# Computed binder design against a Leifsonia ATPase

## Target and site

The target is an ATPase from Leifsonia, and the sequence used may be only one domain of it.

Target sequence: MPKDDRTRGELEDAHRDENLAARRRIDHAEEAVAHYRSRMTSMQESFYEFAARNDAANDPEFRTALQNVTDEIDRNVREASAAIARLEEEHQAALARQARELDDHADAQREKRQATD

The labels of better or worse binding come from scoring the interfaces of predicted structures, so structures and outcomes alike are computed, not measured.

The site is mostly helical. One part is rich in nonpolar side chains: Phe47, Phe50, Phe62, Ala65 and Leu66. Another combines Ala29, Ala32, Val33 and Ala80 with Tyr36 and Asn76. Charged residues lie around them, notably Arg39, Glu72, Glu79 and Arg86.

The binder is a 65-residue, three-helix minibinder. Helix 1 covers the phenylalanines, helix 2 the alanine-rich part, and helix 3 runs past Arg39 to Phe47. Each trial edits the incumbent, the best design so far.

Starting binder: MSKKKYSKKLFEALDLADKETKELKWGEAFEDVVDNPGDKELEKKLKEVEKKEDEIYDKIEELLK

A model of the two together, with the target as the first chain:
């Protein structure tokens, strides 16, 4: 890495900003999945309630059509959950990198002090 | 089983649900945002998909009242 002239406080501030952004991204992703699930559950309930009122719950055409919709919803949720897990893994890796950067910065500052003394 | 047992509303709503879950591709739009942090165009696209989904679900619920 090129020479780093930042103070320790400036480095820590950059890490804090990075971590806040990562947390915000994960939270927004989780909110989007929760909204999607909530709307899909409401829609599925509306279908079952309507079908019950109209004695259609056991019709094979209805069951097949709703199952196809349900399967697509389930796939979307599984894939979205896996994507959020990747965001969490990336955030944990960034925390480990930040710890190494703090150690390296401390070593560089010690060397600077020794060189000027 | 005959479609005559059910109102046109039920099968119209099912067609909307099937078409929109397969054509709006919420999952793909979501993953694009997750995989490309900071891309404002992809964030905008996801919001547009979510808005269209909400509009379609409102139509479905109205049909099924």
């Amino acid at each position: 890495m090129p020479k780093d002239d930042r103070t320790r406080g400036e480095l820590e501030d950059a890490h804090r900003d990075e971590n806040l952004a990562a947390r915000r991204r994960i939270d927004h992703a989780e909110e989007a999945v929760a909204h999607y699930r909530s709307r899909m559950t409401s829609m599925q309930e509306s279908f079952y309630e309507f079908a019950a009122r109209n004695d259609a719950a056991n019709d094979p055409e209805f069951r097949t059509a709703l199952q196809n919709v349900t399967d697509e919803i389930d796939r979307n949720v599984r894939e979205a959950s896996a994507a959020i897990a990747r965001l969490e893994e990336e955030h944990q890796a960034a925390l480990a990198r930040q710890a190494r950067e703090l150690d390296d910065h401390a070593d560089a500052q010690r060397e600077k002090r020794q060189a000027t003394d | 089983m005959s479609k005559k047992k059910y109102s046109k509303k039920l099968f119209e709503a099912l067609d909307l649900a099937d078409k929109e879950t397969k054509e709006l591709k919420w999952g793909e739009a979501f993953e694009d945002v997750v995989d490309n942090p900071g891309d404002k165009e992809l964030e905008k696209k996801l919001k547009e998909v979510e808005k269209k989904e909400d509009e379609i679900y409102d139509k479905i619920e109205e049909l099924l009242k």

## Trial 1: Tyr6Arg, Lys22Val, Phe30Ile, Leu64Ile

I'd call Tyr6Arg, Lys22Val, Phe30Ile and Leu64Ile together a predicted loser for binding the target; the incumbent stays. Tyr6 sits against target Ala56, whereas Arg6 hydrogen-bonds to the backbone of Asn54. Ile30 keeps Ala29 and Ala80 but loses Ala32, Val33 and Ile84. Val22 gains Glu72, and Ile64 keeps its predecessor's contacts. Replacing an aromatic ring with a charge at position 6 may contribute.

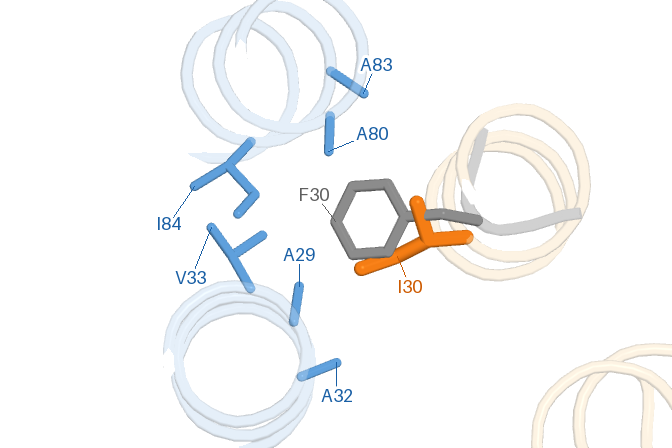
Close-up of Phe30Ile, old side chain gray and new one orange, with target Ala29, Ala32, Val33, Ala80, Ala83 and Ile84 in blue. The close-ups each come from a single predicted structure, whose polar contacts are dashed; the text counts only contacts that most of the models share.

## Trial 2: Gly27Thr, Phe30Trp

With Gly27Thr and Phe30Trp in place, the binder appears, by prediction, to underperform the incumbent, which is kept. Trp30 gives up target Ala32 and gains Ala83. Nearby, binder Trp26 loses Asn76 and Val34 loses Ala83. The larger Trp30 may crowd its neighbors, though Gly27Thr could also matter.

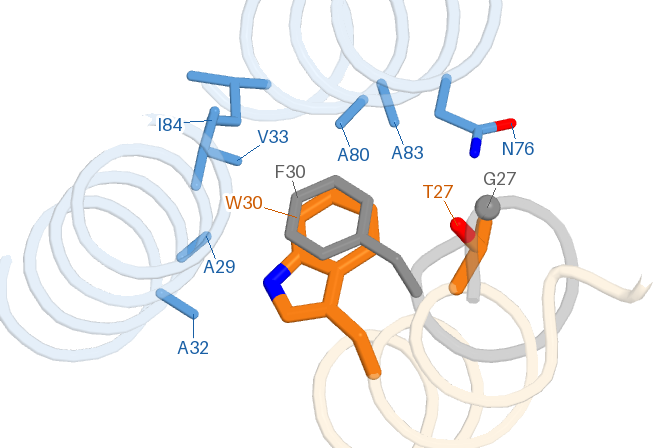
Close-up of Phe30Trp and Gly27Thr with target Ala29, Ala32, Val33, Asn76, Ala80, Ala83 and Ile84.

## Trial 3: Trp26Phe, Tyr57Asp

With Trp26Phe and Tyr57Asp, the binder is expected to bind more tightly, and both edits are carried forward. Phe26 keeps target Tyr36 and Asn76 while releasing Val33 and Ala80. Asp57 replaces Tyr57's contacts with Arg39, Met40 and Met43 by a salt bridge to Arg39. Binder Glu20 also pairs with Arg39, and the backbones of Thr21 and Gly27 now hydrogen-bond to Asn76. Added negative charge near Arg39 is a plausible benefit.

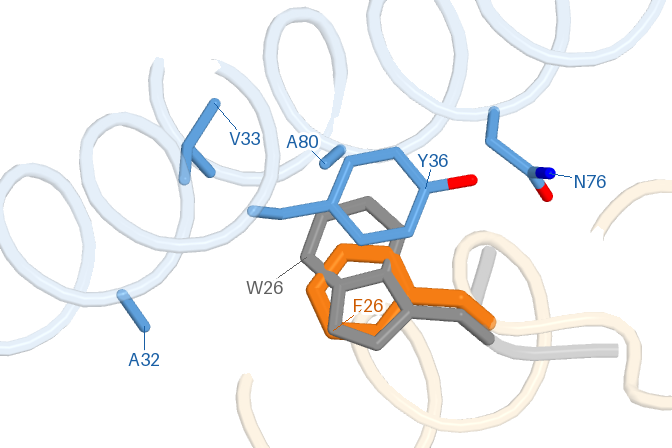
Close-up of Trp26Phe with target Ala32, Val33, Tyr36, Asn76 and Ala80.

## Trial 4: Leu14Ile, Glu20Ile

I'd call Leu14Ile with Glu20Ile a clear predicted loser for binding the target, by a large margin; neither is kept. Ile14 retains target Phe47, Phe62 and Ala65 but loses Leu66. Glu20 has a salt bridge with Arg39; Ile20 has no lasting contact. Loss of that charge pair may weigh most, but the edits are not separated.

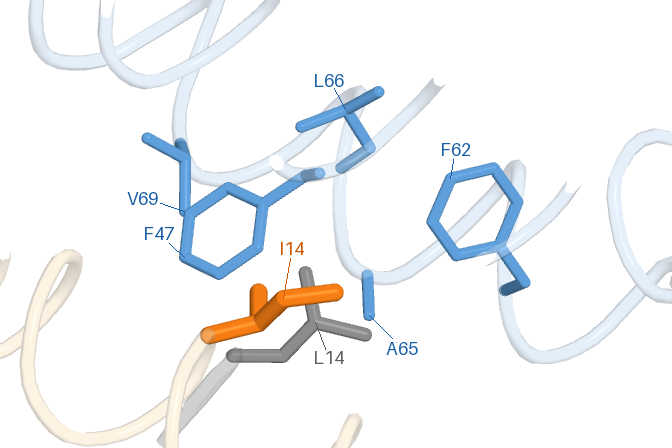
Close-up of Leu14Ile with target Phe47, Phe62, Ala65, Leu66 and Val69.

## Trial 5: Glu20Arg, Lys65Leu

With Glu20Arg and Lys65Leu in place, the binder appears, in the model, to underperform the incumbent by far, and the incumbent stands. Arg20 loses the salt bridge to target Arg39 and lies against Met40 instead. Leu65 gains a backbone hydrogen bond to Arg53. A positive side chain near Arg39 is probably unfavorable.

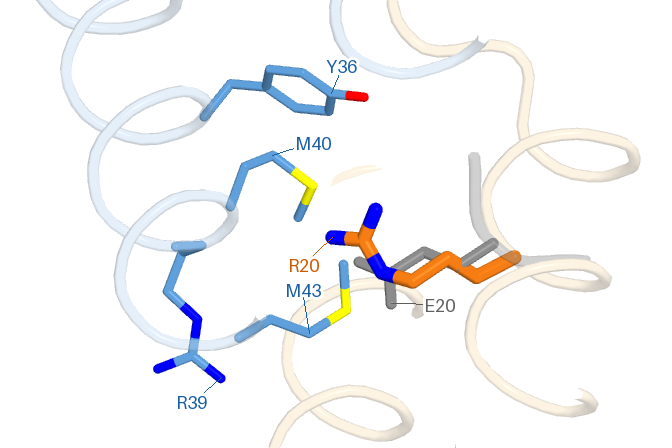
Close-up of Glu20Arg with target Tyr36, Arg39, Met40 and Met43.

## Trial 6: Tyr6His, Glu53Lys

With Tyr6His and Glu53Lys, the binder is expected to bind much less tightly; both are dropped. His6 loses Tyr6's contacts with target Phe50 and Asn54. Lys53 still meets Tyr36 but loses both contact and salt bridge with Arg39. Like charge at position 53 may contribute.

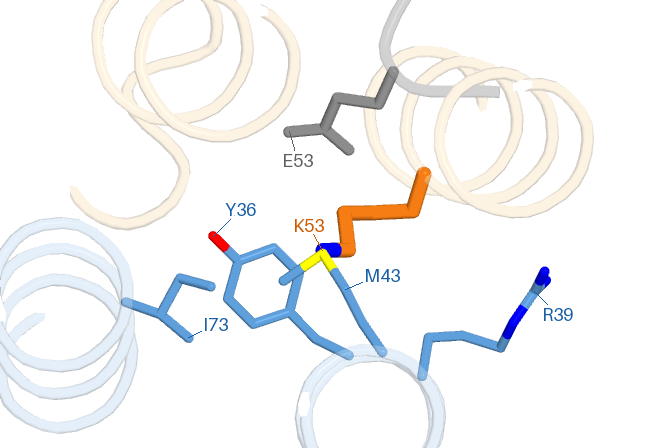
Close-up of Glu53Lys with target Tyr36, Arg39, Met43 and Ile73.

## Trial 7: Phe30Val, Glu31Thr, Glu50Leu, Glu53Met

I'd call Phe30Val, Glu31Thr, Glu50Leu and Glu53Met together a predicted winner for binding the target; all four join the incumbent. Val30 keeps only target Ala80. Thr31 has marginal contacts where Glu31 paired with Arg86 but sat near like-charged Glu79. Leu50 gains Ala32 and His35, where Glu50 had nothing. Met53 gives up the Arg39 salt bridge but touches His35, Tyr36, Arg39 and Met40. The added nonpolar contact at 50 and 53 may outweigh the losses.

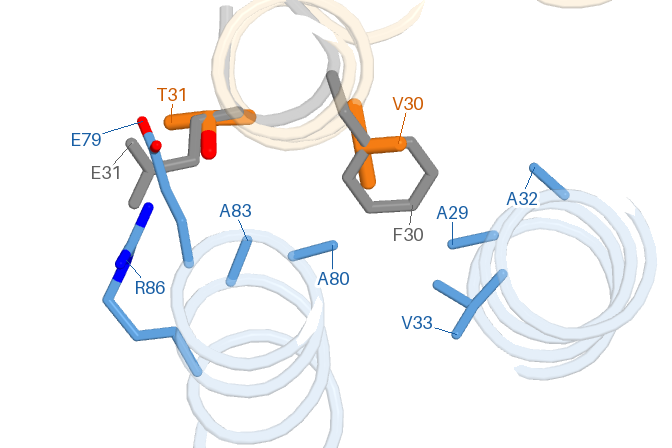
Close-up of Phe30Val and Glu31Thr with target Ala29, Ala32, Val33, Glu79, Ala80, Ala83 and Arg86.

## Trial 8: Lys9Asp, Thr31Glu, Pro37Glu, Glu43Tyr

With Lys9Asp, Thr31Glu, Pro37Glu and Glu43Tyr in place, the binder appears, by prediction, to underperform the incumbent by far; none is kept. Asp9 loses target Phe50, and Tyr43 touches His28 without Glu43's hydrogen bond. Glu37 still rests on Arg25. Glu31 again sits beside Glu79, where like charges may repel.

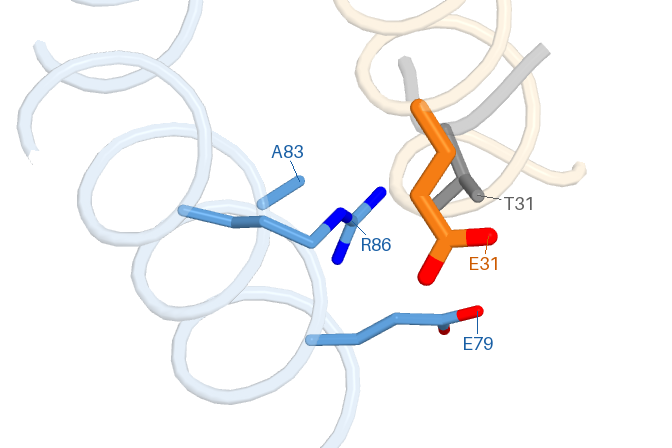
Close-up of Thr31Glu with target Glu79, Ala83 and Arg86.

## Trial 9: Leu10Gly, Leu50Phe

With Leu10Gly and Leu50Phe, the binder is expected to bind less tightly, so the incumbent remains. Gly10 only grazes target Phe47, Phe50 and Phe62, which Leu10 contacts firmly. The new phenylalanine at binder position 50 keeps Ala32 and His35 and adds Tyr36. Glycine's missing side chain is a likely part of the loss.

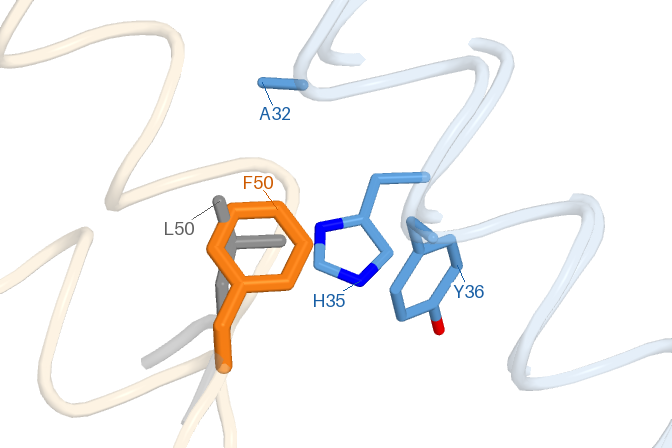
Close-up of Leu50Phe with target Ala32, His35 and Tyr36.

## Trial 10: Ala17Gly, Glu43Asn, Met53Pro, Leu64Glu

I'd call Ala17Gly, Glu43Asn, Met53Pro and Leu64Glu together a strong predicted loser for binding the target; none carries forward. Gly17 loses target Met43 and weakens at Phe47 and Val69. Asn43 keeps its hydrogen bond to His28. Pro53 loses His35 and Tyr36. Glu64 gains a salt bridge with Arg53 but loses Ser46 and Phe47. A charge probably suits the phenylalanine-rich surface poorly.

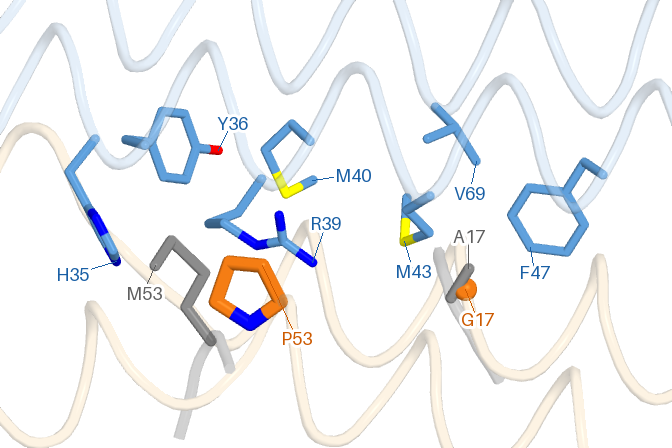
Close-up of Met53Pro and Ala17Gly with target His35, Tyr36, Arg39, Met40, Met43, Phe47 and Val69.

## Trial 11: Phe26His, Glu61Ala

With Phe26His and Glu61Ala in place, the binder appears, in the model, to underperform the incumbent, which stays. His26 hydrogen-bonds to the backbone of target Ala32 and still meets Val33, Tyr36 and Asn76. Position 61 has only marginal contact with Ser46 either way. Histidine's more polar ring may suit this largely nonpolar spot less well.

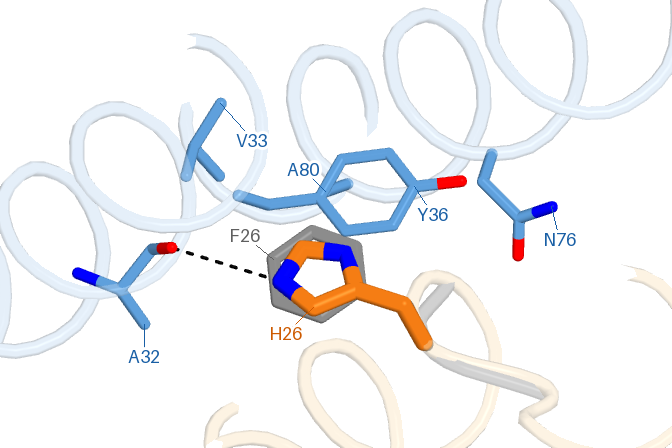
Close-up of Phe26His with target Ala32, Val33, Tyr36, Asn76 and Ala80.

## Trial 12: Lys9Pro, Leu50Asn, Ile56Phe, Asp57Glu

With Lys9Pro, Leu50Asn, Ile56Phe and Asp57Glu, the binder is expected to bind less tightly; the incumbent is unchanged. Pro9 weakens at target Phe50. Asn50 loses Ala32 and barely reaches His35, while Phe56 gains Met40 and Met43. Glu57 keeps the Arg39 salt bridge but loses Asp57's hydrogen bonds to Ser42 and the Met43 backbone. Polar Asn50 is a plausible weak point.

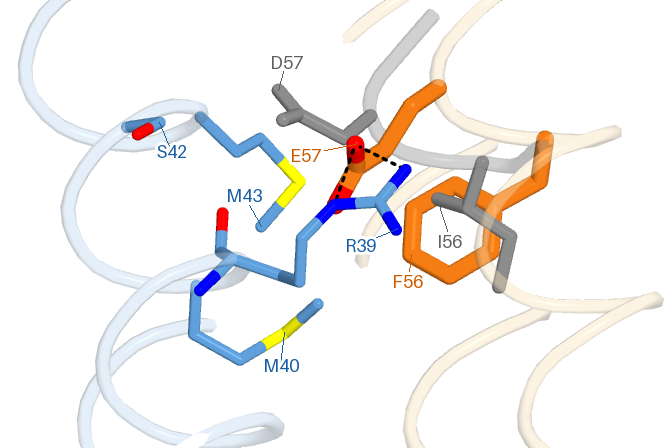
Close-up of Asp57Glu and Ile56Phe with target Arg39, Met40, Ser42 and Met43.

## Trial 13: Phe26Val, Val33Trp, Pro37Trp, Leu50Met

I'd call Phe26Val, Val33Trp, Pro37Trp and Leu50Met together a heavy predicted loser for binding the target; all are set aside. Val26 loses target Ala32 and Val33, and Met50 loses His35. Trp33 gains His28, and Trp37 still meets Arg25. The smaller, non-aromatic Val26 may leave space unfilled.

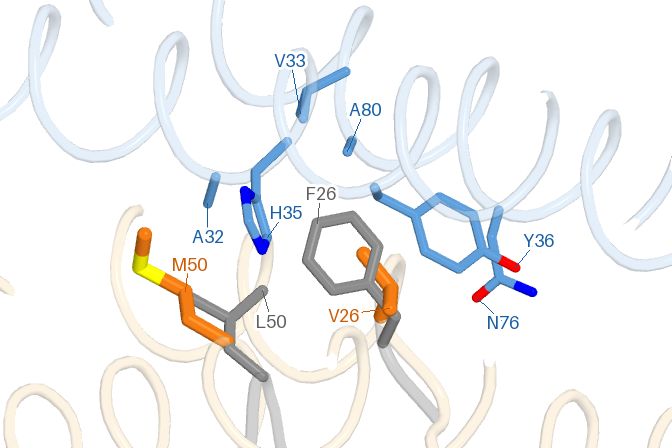
Close-up of Phe26Val and Leu50Met with target Ala32, Val33, His35, Tyr36, Asn76 and Ala80.

## Trial 14: Leu10Gly, Phe26Trp

With Leu10Gly and Phe26Trp in place, the binder appears, by prediction, to underperform the incumbent, which is retained. Gly10 again has only slight contact with target Phe47, Phe50 and Phe62. Trp26 exchanges Ala32 for Ala80 and loses its backbone hydrogen bond to Asn76. Lost side-chain bulk at position 10 may contribute.

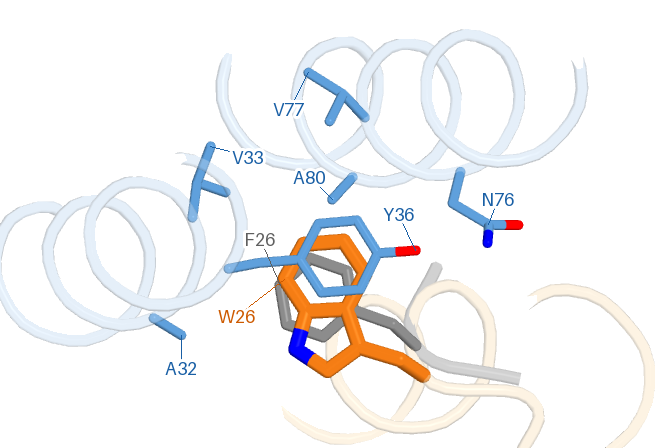
Close-up of Phe26Trp, paired with Leu10Gly, with target Ala32, Val33, Tyr36, Asn76, Val77 and Ala80.

## Trial 15: Leu10Val, Phe26Trp

With Leu10Val and Phe26Trp, the binder is expected to bind less tightly, and neither edit is kept. Val10 holds all three target phenylalanines, while Trp26 makes the same exchange as in the previous trial. Since position 10 keeps its contacts here, the bulkier Trp26 may be part of the problem.

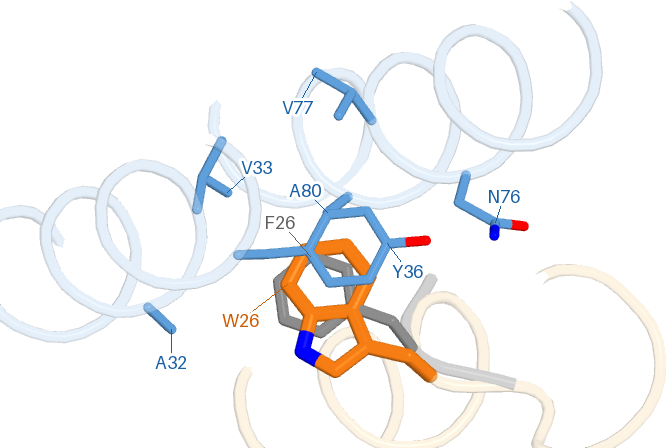
Close-up of Phe26Trp, paired with Leu10Val, with target Ala32, Val33, Tyr36, Asn76, Val77 and Ala80.

## Trial 16: Phe11Tyr, Leu14Ala, Glu28Lys, Asp57Tyr

I'd call Phe11Tyr, Leu14Ala, Glu28Lys and Asp57Tyr together neutral, by prediction, for binding the target; the incumbent stays. Tyr11 loses target Phe62, and Ala14 loses Leu66. Lys28 remains marginal at Glu79. Tyr57 gives up Asp57's salt bridge and hydrogen bonds but still touches Arg39, Ser42 and Met43. The contacts do not explain why these losses cost so little.

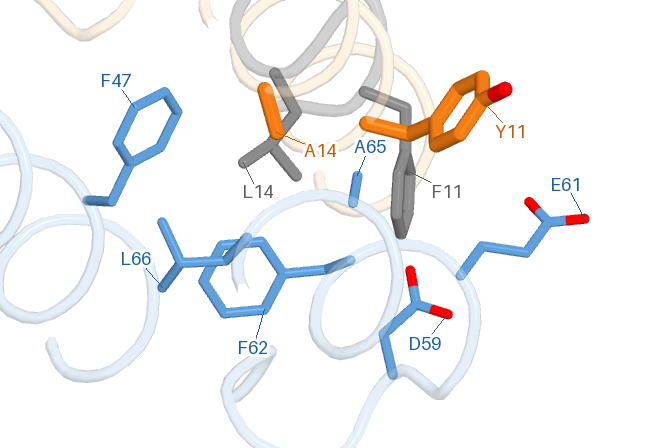
Close-up of Leu14Ala and Phe11Tyr with target Phe47, Asp59, Glu61, Phe62, Ala65 and Leu66.

## Trial 17: Leu50Tyr, Met53Trp

With Leu50Tyr and Met53Trp in place, the binder appears, in the model, to underperform the incumbent by far; both are dropped. Tyr50 still meets target Ala32 and His35, and Trp53 still meets His35, Tyr36, Arg39 and Met40. Elsewhere, Leu24 loses Tyr36 and Glu43 loses its hydrogen bond to His28. Two bulky rings may crowd this area, though the contacts do not account for the size of the drop.

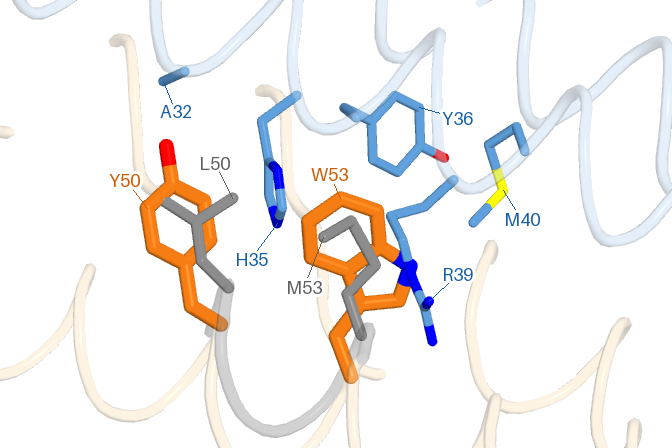
Close-up of Met53Trp and Leu50Tyr with target Ala32, His35, Tyr36, Arg39 and Met40.

## Trial 18: Met53Val, Ile60Val

With Met53Val and Ile60Val, the binder is expected to bind just as tightly, so the incumbent is not replaced. Val53 keeps target Tyr36 and Arg39 but loses His35 and Met40. Val60 retains Met43 and Phe47. Both positions stay nonpolar, which may be why little changes.

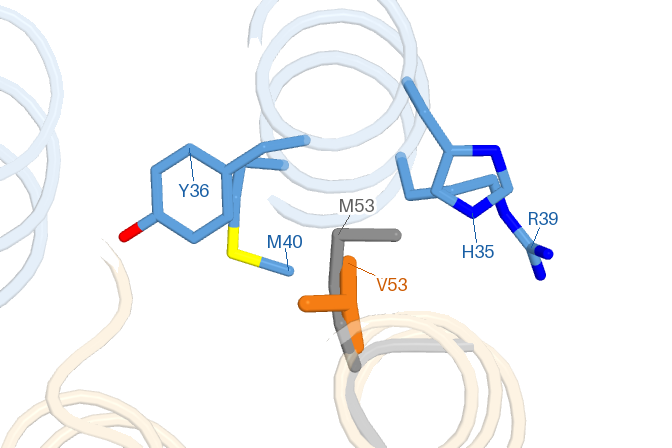
Close-up of Met53Val with target His35, Tyr36, Arg39 and Met40.

## The best design

The overall best is the design from trial 7, carrying Trp26Phe, Phe30Val, Glu31Thr, Glu50Leu, Glu53Met and Tyr57Asp. It is predicted to bind far better than the starting binder.

Final binder: MSKKKYSKKLFEALDLADKETKELKFGEAVTDVVDNPGDKELEKKLKEVLKKMDEIDDKIEELLK

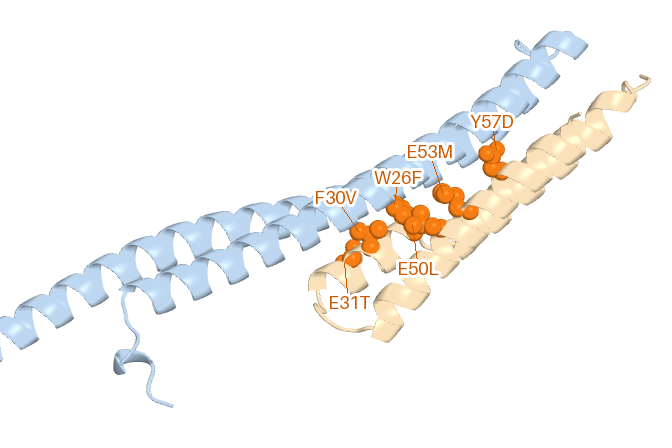
The whole final complex, target pale blue and binder pale orange, with side chains that differ from the start as orange spheres.

## What this target wants from a binder

The predictions favor a nonpolar helix 1 face against target Phe47, Phe50, Phe62 and Ala65, with Leu10 and Leu14 at its center. Glycine at 10 appears only in losing trials; position 14 is less certain, since alanine there belongs to a neutral set. Tyr6 is worth keeping, as Arg and His both accompany losses.

At position 26, Phe is favored beside Tyr36 and Asn76: Trp, His and Val all come with losses. Position 30 accepts Val in a winning set, while Ile and Trp appear in losing ones. Leu50 is the best choice seen near Ala32 and His35. At 53, Met or Val is favored over Lys, Pro or Trp.

Near Arg39, negative charge looks useful and added positive charge risky. Glu20 is best left alone, although its salt bridge is absent from the final model. Asp57 arrives with a gain, but Tyr57 sits in a neutral set, so its value is unsettled. Near Glu79, Thr31 seems safer than Glu31. Most edits were tested together, so these preferences are leads, not isolated effects.